The nanobody covers a surface of bacterial ferrous iron transport protein A that is made of β-strands and their adjoining loops, where two tryptophans and an isoleucine lie among serines, glycines and charged side chains.

The target sequence is: MRTSKVRSSSIWIWEEGKVPSRLRERLRPGQRVLLRVLRRLGEGRVLARVMGLQVVLESELPLSVGDTHWAIVGHLGDPIILRLCKAEGRGVDVLG

The starting nanobody (VHH) is: EVQLVESGGGLVQPGGSLRLSCAASGYGTSIFLYGWYRQAPGKGREFVAAITELGRTHYADSVKGRFTISRDNSKNTVYLQMNSLRAEDTAVYYCAAFDDENVALTYWGQGTQVTVSS

A model of the two together, with the target as the first chain:
């Protein structure tokens, strides 16, 4: 039932520098946003483009460079928390 | 519902140590991140440390090297070991838990006071 217990589908962005604060200003709770993975940084971290900004995010799921993912904005504090939409599947048009 | 109860706060001299505990109870959904936050008089609540379900940690710059967050293997208790305490660490410390399936839900404890004073 609770598949996220093993690995979370949430991603989070820690406040390091000015870019996360600027991203926070562009987001609203519940908003659906697109992210593009630009580079792996190790230790579960990737550089991604979100809302026109390059930000470092953490994920427990493997994210491949070049992929795009829909995510839902949840927490807008520190950290900023987004939830990856699970329905990135083939043949099913469920984008979140 | 997840309930969080902090304990272990108290009065300590500069340079001393305290270990805070956050006991989680009740049945929530998918908690993926536990965090410690603190609020000093006249300031907003600030991030201190966090630990993920898989055990990855993150620390505010102001506490790196002095504080260590950890989890009990039973996954019901999160700890904050605070060493080399300074007057600036004086605050009410709060435990938080973040739900993976409802990202708008954040659970907070009632807080435990830490006072660092000569």
């Amino acid at each position: 039932m609770r598949t996220s217990k093993v690995r979370s589908s949430s991603i989070w962005i820690w406040e390091e520098g000015k870019v996360p604060s600027r991203l926070r200003e562009r987001l609203r709770p519940g908003q659906r946003v697109l992210l593009r993975v630009l580079r792996r940084l190790g230790e579960g971290r990737v550089l991604a483009r979100v809302m026109g900004l390059q930000v470092v995010l953490e994920s427990e799921l493997p994210l491949s460079v070049g992929d795009t993912h829909w995510a839902i904005v949840g927490h807008l504090g520190d950290p900023i928390i987004l939830r990856l939409c699970k329905a990135e599947g083939r043949g099913v048009d469920v984008l979140g | 519902e997840v309930q969080l109860v902090e304990s272990g706060g108290g009065l300590v001299q500069p340079g001393g140590s305290l270990r805070l505990s956050c006991a989680a109870s009740g049945y929530g959904t998918s908690i993926f991140l536990y965090g410690w936050y603190r609020q000093a008089p006249g300031k907003g609540r600030e991030f201190v440390a966090a630990i993920t379900e898989l055990g990855r940690t993150h620390y505010a710059d102001s506490v790196k090297g002095r504080f260590t967050i950890s989890r009990d293997n039973s996954k019901n208790t999160v700890y904050l070991q605070m060493n080399s305490l300074r007057a600036e660490d004086t605050a009410v410390y709060y435990c938080a838990a973040f739900d993976d399936e409802n990202v708008a839900l954040t659970y907070w404890g009632q807080g435990t006071q830490v006072t660092v004073s000569s």

Residues are numbered sequentially along each chain, without an antibody numbering scheme. All structures and changes in binding described here are computed predictions, not measurements.

At the start, the binder's CDR2 and framework residue Phe47 cover target Trp12 and Trp14, with CDR2 also reaching Glu60. Phe32 of CDR1 rests on target Ser8, Ser10, Trp12 and Ile81, while CDR3 stretches from those serines to Gly74, His75 and Arg83. Each variant is compared with the template, the best design up to that point, and every swap is in the binder.

The swap p.Glu53Arg, in CDR2, leaves predicted affinity about the same. The glutamate only grazes target Lys5, Val6 and Glu60, and the arginine is similarly loose beside Val6, Arg7, Ser8 and Glu60. With neither side chain firmly engaged, reversing the charge seems to matter little, and the template is unchanged.

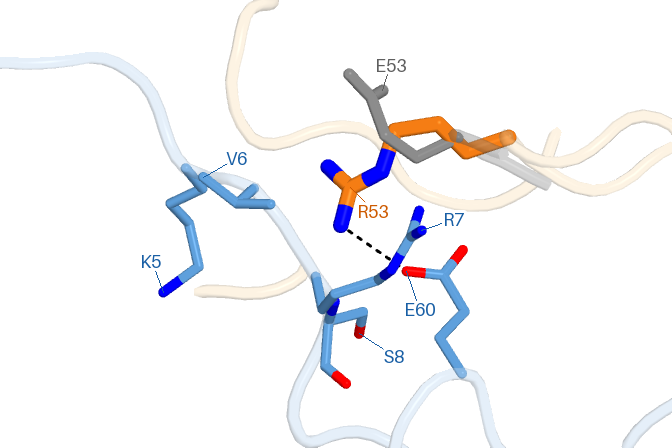
The p.Glu53Arg swap near target Lys5, Val6, Arg7, Ser8 and Glu60, with the old side chain in gray, the new one in orange and target residues in blue. Only one of the repeated predictions is pictured each time, with dashes for its possible hydrogen bonds; the discussion ignores those that don't recur across predictions.

In CDR3, p.Thr106Tyr is predicted to be harmless but brings no gain. Threonine and tyrosine both merely brush target His75, so the larger ring finds no new surface to cover. Thr106 stays.

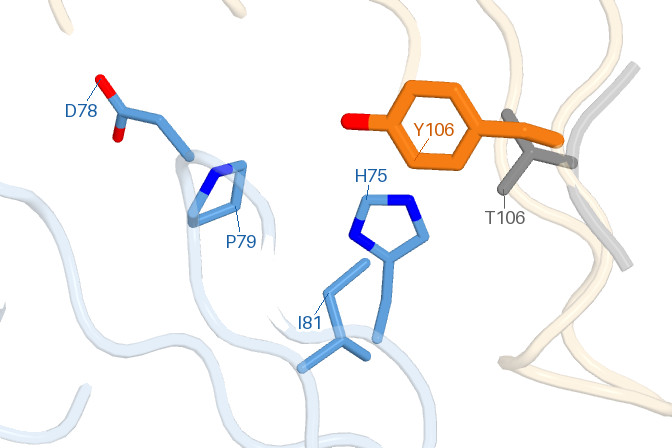
The p.Thr106Tyr swap near target His75, Asp78, Pro79 and Ile81.

With p.His58Ser, in CDR2, predicted affinity falls sharply. The histidine lies against target Trp14, whereas the serine variant cannot be placed on the target with confidence. Serine is probably too small to cover the indole ring, although there is no reliable pose to confirm this. The swap is dropped.

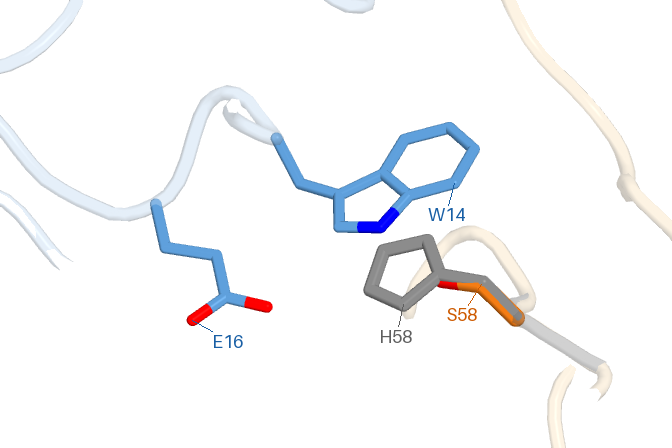
The p.His58Ser variant laid onto the template's pose, with target Trp14 and Glu16.

At the same position, p.His58Ile makes the modelled interaction much weaker, and again no trustworthy pose emerges. Hydrophobic bulk alone evidently does not replace histidine against target Trp14, perhaps because a β-branched chain lacks its flat, polar end. The template keeps His58.

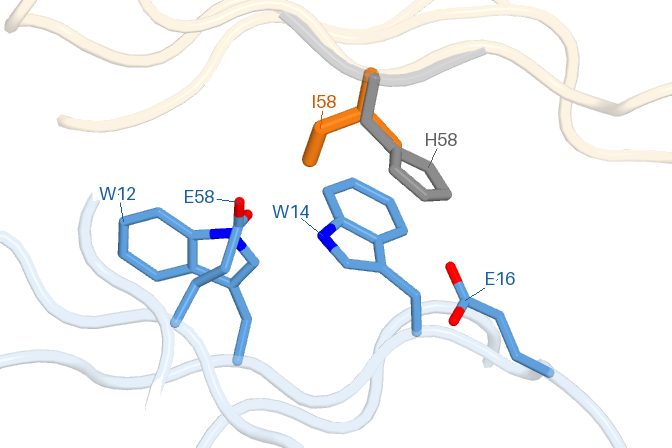
The p.His58Ile variant laid onto the template's pose, with target Trp12, Trp14, Glu16 and Glu58.

Combining p.His58Arg with p.Asp100Leu, in CDR3, raises predicted affinity. Arginine retains the packing on target Trp14 and adds salt bridges to target Glu16 and Glu58, a natural role for a long chain with a flat, positive tip. Asp100 hydrogen-bonds to target Ser8 and Ser10; leucine bonds to them through its backbone and extends its packing over Ser10, Trp12 and Ile81. CDR1 also adjusts: binder Phe32 leaves target Ser8, Ser10 and Trp12, while binder Ile31 meets Ser8 and binder Leu33 meets both tryptophans. Neither swap can be credited alone, and both enter the template.

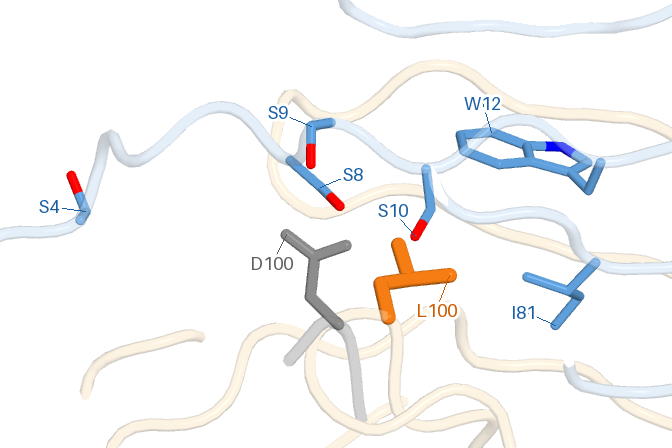
The p.Asp100Leu swap among target Ser4, Ser8, Ser9, Ser10, Trp12 and Ile81.

The modelled interaction gets stronger with p.Ala104Phe, in CDR3. Alanine hardly reaches target Gly74, whereas phenylalanine lies over both Gly30 and Gly74. Glycines leave the backbone exposed, which probably gives the ring a flat place to rest. Elsewhere, binder Arg56 gains a salt bridge to target Glu58, and binder Tyr27 loses contact with target Arg2. Phe104 is carried forward.

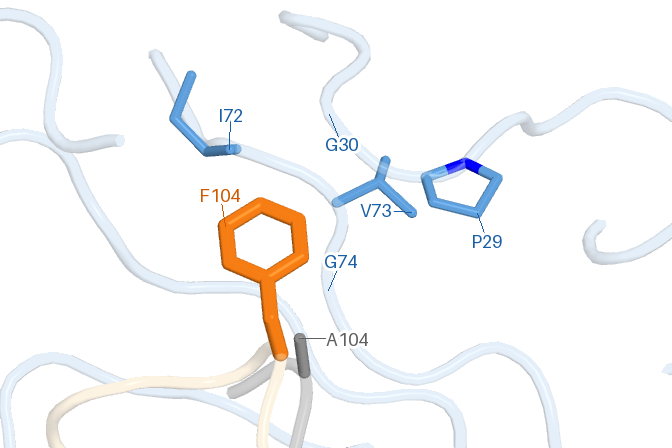
The p.Ala104Phe swap beside target Pro29, Gly30, Ile72, Val73 and Gly74.

Predicted affinity holds steady with p.Thr52Ser, in CDR2. Like threonine, serine packs against target Trp12, and it also hydrogen-bonds to Glu60, so the methyl group appears dispensable. Binder Phe32 settles onto target Ser10, Trp12 and Ile81, while binder Ile31 leaves target Val6 and Ser8 and binder Glu53 loses a salt bridge to target Arg2. The template retains threonine.

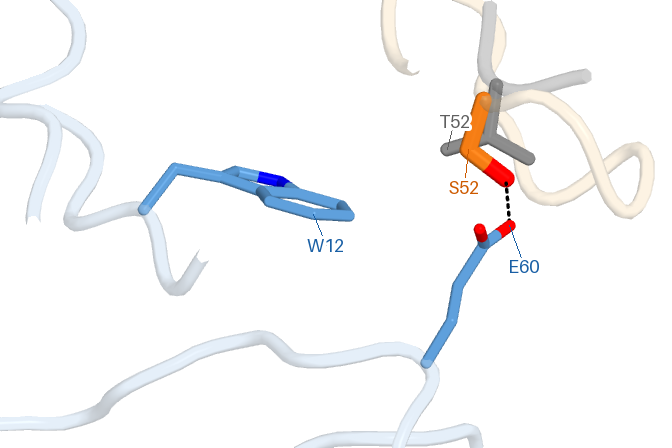
The p.Thr52Ser swap beside target Trp12 and Glu60.

The swap p.Leu100Ile is predicted to be harmful. In the template, leucine packs on target Ser8, Ser10, Trp12 and Ile81, and its backbone hydrogen-bonds to Ser8, Ser10 and Arg83. Isoleucine lies against Ser9, Ser10 and Arg83 instead, without those bonds, and binder Phe32 moves onto target Trp12 and Ile81. As the two residues are isomers, the likely cause is shape, with branching next to the backbone fitting less well. Leucine remains.

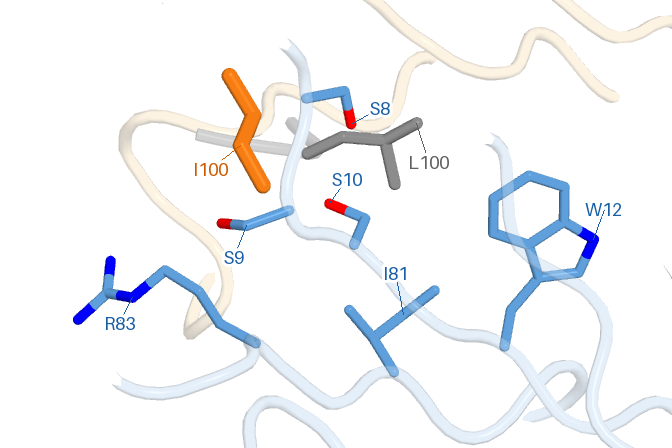
The p.Leu100Ile swap among target Ser8, Ser9, Ser10, Trp12, Ile81 and Arg83.

With p.Leu100Arg, the modelled interaction weakens greatly. The pose shifts, and arginine hydrogen-bonds to the backbone of target Val6 and forms a salt bridge with Glu60. It stays in touch with target Ser8 and Ser10 but gives up leucine's contacts with Trp12, Ile81 and Arg83. The new polar bonds apparently cannot make up for the altered fit, and the swap is discarded.

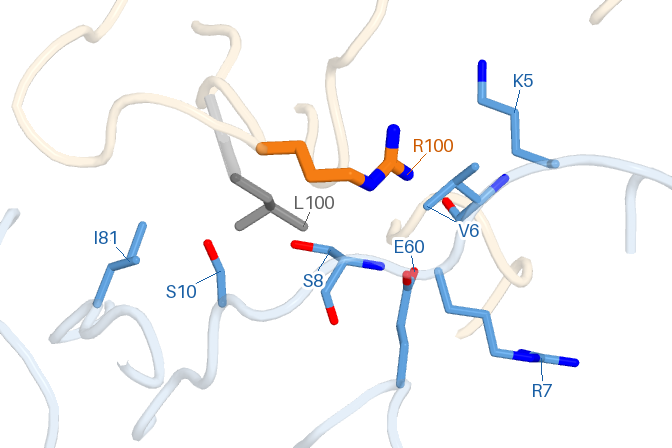
The p.Leu100Arg swap with target Lys5, Val6, Arg7, Ser8, Ser10, Glu60 and Ile81.

In CDR1, p.Thr29Pro has essentially no effect on predicted affinity. Threonine only skims target Arg2, and proline makes no lasting contact. This peripheral position seems to tolerate a stiffer backbone without profiting from it, so the template stands.

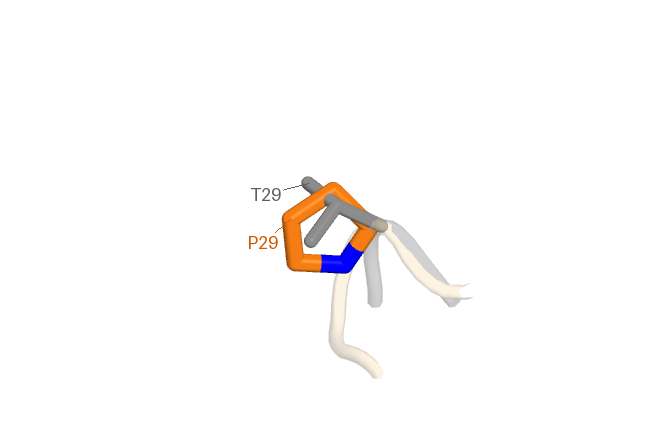
The p.Thr29Pro swap, with no target residue close enough to be drawn.

Predicted affinity falls with p.Arg58Asn. Asparagine still lies on target Trp14 and hydrogen-bonds to target Glu58, but it loses the packing and salt bridge that arginine makes with Glu16. This suggests that length and positive charge matter beside the acidic residues. Arg58 is retained.

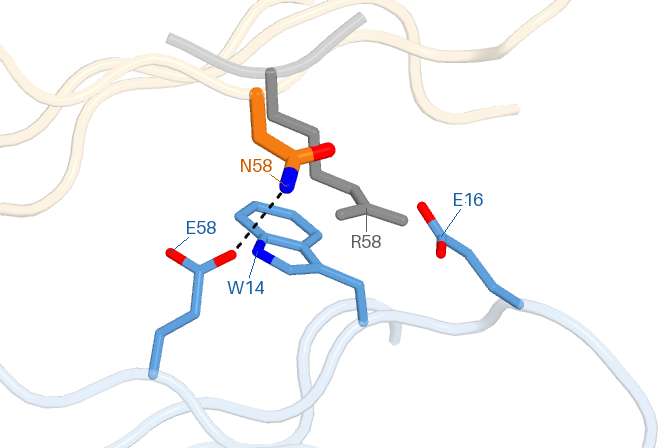
The p.Arg58Asn swap beside target Trp14, Glu16 and Glu58.

The CDR3 swap p.Val103Ser weakens the modelled interaction. Valine packs on target Gly74, Ile81 and Arg83 and forms a backbone-to-backbone hydrogen bond with His75, whereas serine holds no stable contact. Binder Phe104 moves onto target Ile81 and Arg83, and the salt bridges from binder Glu53 and Arg56 are lost. A nonpolar side chain here probably keeps the loop seated, and valine stays.

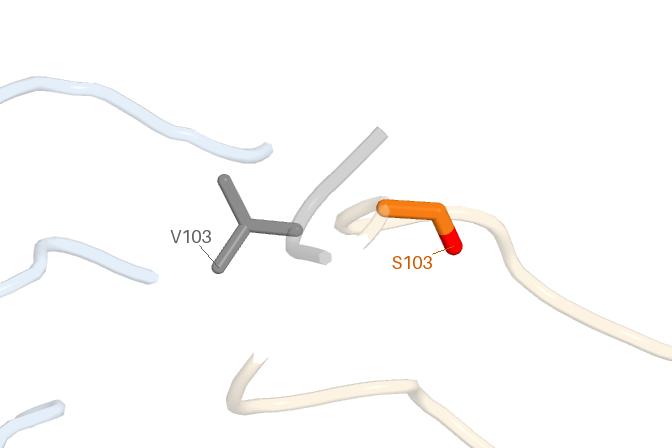
The p.Val103Ser swap, with the old binder laid onto the new pose and no target residue close enough to be drawn.

For p.Leu33Met, in CDR1, the predicted effect is neutral. Methionine preserves leucine's packing on target Trp12 and Trp14 and also reaches Pro79. Binder Phe32 gains contacts as Ile31 loses them, and binder Phe98 leaves target His75. Either nonpolar chain seems adequate over the tryptophans, and the template keeps leucine.

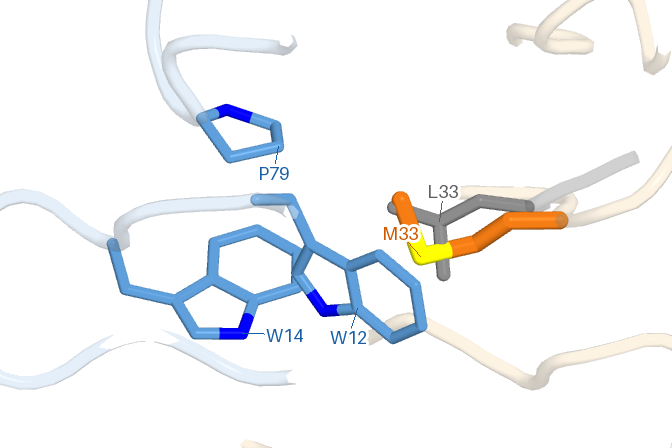
The p.Leu33Met swap against target Trp12, Trp14 and Pro79.

Together, p.Arg56Leu in CDR2 and p.Leu100Thr cause a steep fall in predicted affinity. Arg56 hydrogen-bonds to the backbone of target Glu43 and pairs with target Glu58, while leucine in its place scarcely touches Glu60. Thr100 bonds to target Ser8 and Ser10 but lacks the contacts of Leu100 with Trp12, Ile81 and Arg83. Either loss could contribute, their shares cannot be separated, and neither swap is kept.

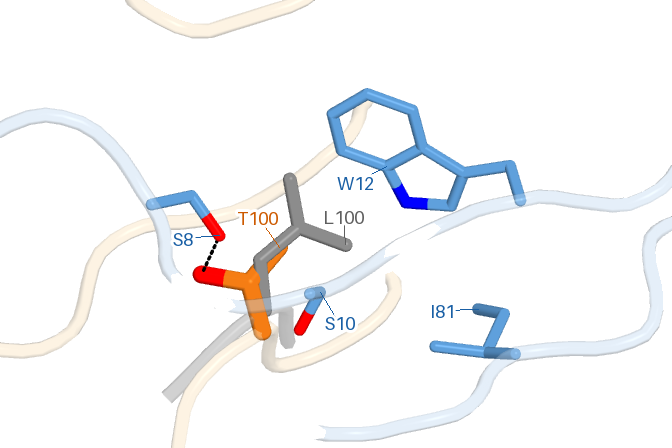
The p.Leu100Thr swap among target Ser8, Ser10, Trp12 and Ile81.

The pairing of p.Leu33Val with p.Leu54Val, in CDR2, is predicted to be very harmful. In the template, Leu33 covers target Trp12 and Trp14 and Leu54 rests on target Glu60, but the variant has no dependable pose. The shorter valines may fail to reach these partners, though the fault cannot be assigned to either one. Both leucines remain.

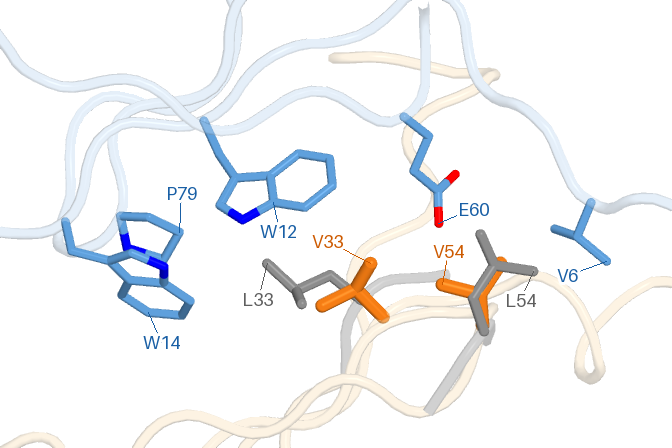
The p.Leu33Val and p.Leu54Val variant laid onto the template's pose, with target Val6, Trp12, Trp14, Glu60 and Pro79.

With p.Val103Trp, predicted affinity falls a long way. Tryptophan reaches target Ile72 and still touches Gly74 and Arg83, but valine's packing on Ile81 and its backbone bond with His75 disappear. Binder Arg58 comes close to the like charge of target Arg45, and binder Glu53 and Arg56 lose their salt bridges. The indole is probably too bulky for the loop to lie close, and it is not adopted.

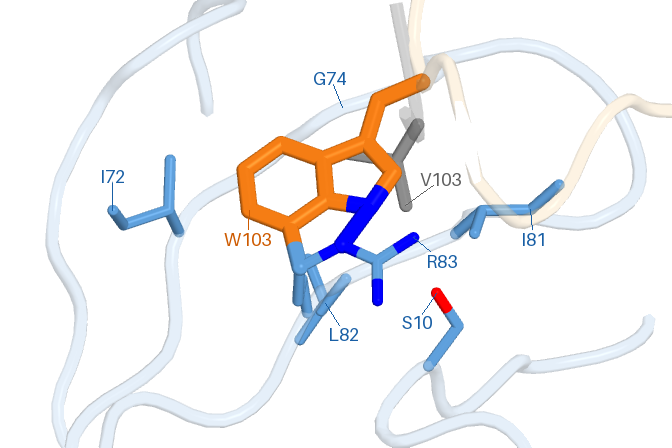
The p.Val103Trp swap among target Ser10, Ile72, Gly74, Ile81, Leu82 and Arg83.

With p.Val103Ile, predicted affinity rises. Isoleucine keeps valine's packing on target Gly74, Ile81 and Arg83 and the backbone bond with His75, and it also reaches Ile72. One extra carbon appears to fill the site without lifting the loop. Binder Phe32 again gains contacts as Ile31 and Glu53 lose theirs, but this also occurs with the neutral p.Thr52Ser and so is unlikely to explain the gain. This variant becomes the template.

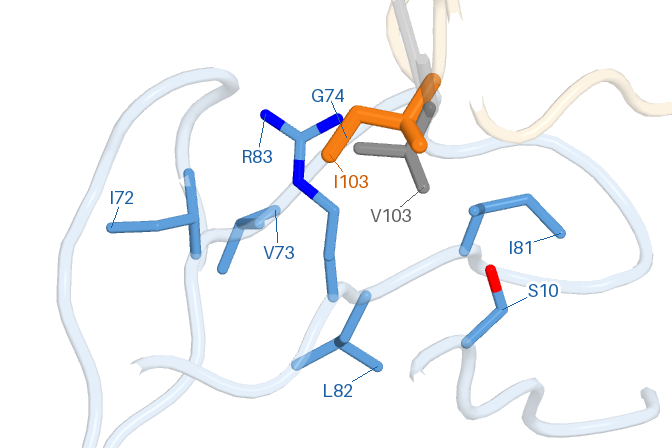
The p.Val103Ile swap among target Ser10, Ile72, Val73, Gly74, Ile81, Leu82 and Arg83.

The best design overall thus carries p.His58Arg, p.Asp100Leu, p.Val103Ile and p.Ala104Phe. Its modelled interaction is far stronger than that of the starting nanobody, although the interface is predicted with only moderate confidence.

Its sequence is: EVQLVESGGGLVQPGGSLRLSCAASGYGTSIFLYGWYRQAPGKGREFVAAITELGRTRYADSVKGRFTISRDNSKNTVYLQMNSLRAEDTAVYYCAAFDLENIFLTYWGQGTQVTVSS

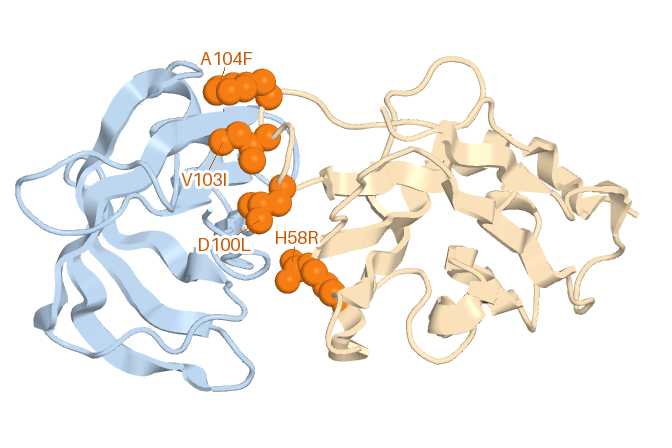
The final complex, with the target in pale blue, the binder in pale orange and the side chains that differ from the start as orange spheres.

Against this target, the predictions favor a binder that covers Trp12 and Trp14, here with binder Phe32, Leu33, Phe47, Ala50 and Thr52, and that meets the acidic residues beside them with long, positive side chains. Binder Arg58 both packs on target Trp14 and pairs with Glu16, while binder Arg56 pairs with target Glu58. In CDR3, they favor a medium-sized aliphatic residue at 103, best isoleucine, against target Ile72, Gly74, Ile81 and Arg83, and an aromatic ring at 104 over target Pro29, Gly30 and Gly74. Leucine is preferred at binder position 100, although in the final model it contacts only target Arg83, so its earlier packing cannot fully explain the preference.

The swaps tried at binder positions 29, 33 (methionine), 52, 53 and 106 make little predicted difference. The predictions disfavor serine, isoleucine or asparagine at 58, isoleucine or arginine at 100, and serine or tryptophan at 103, as well as the paired loss of Arg56 and Leu100 or the paired shortening of Leu33 and Leu54.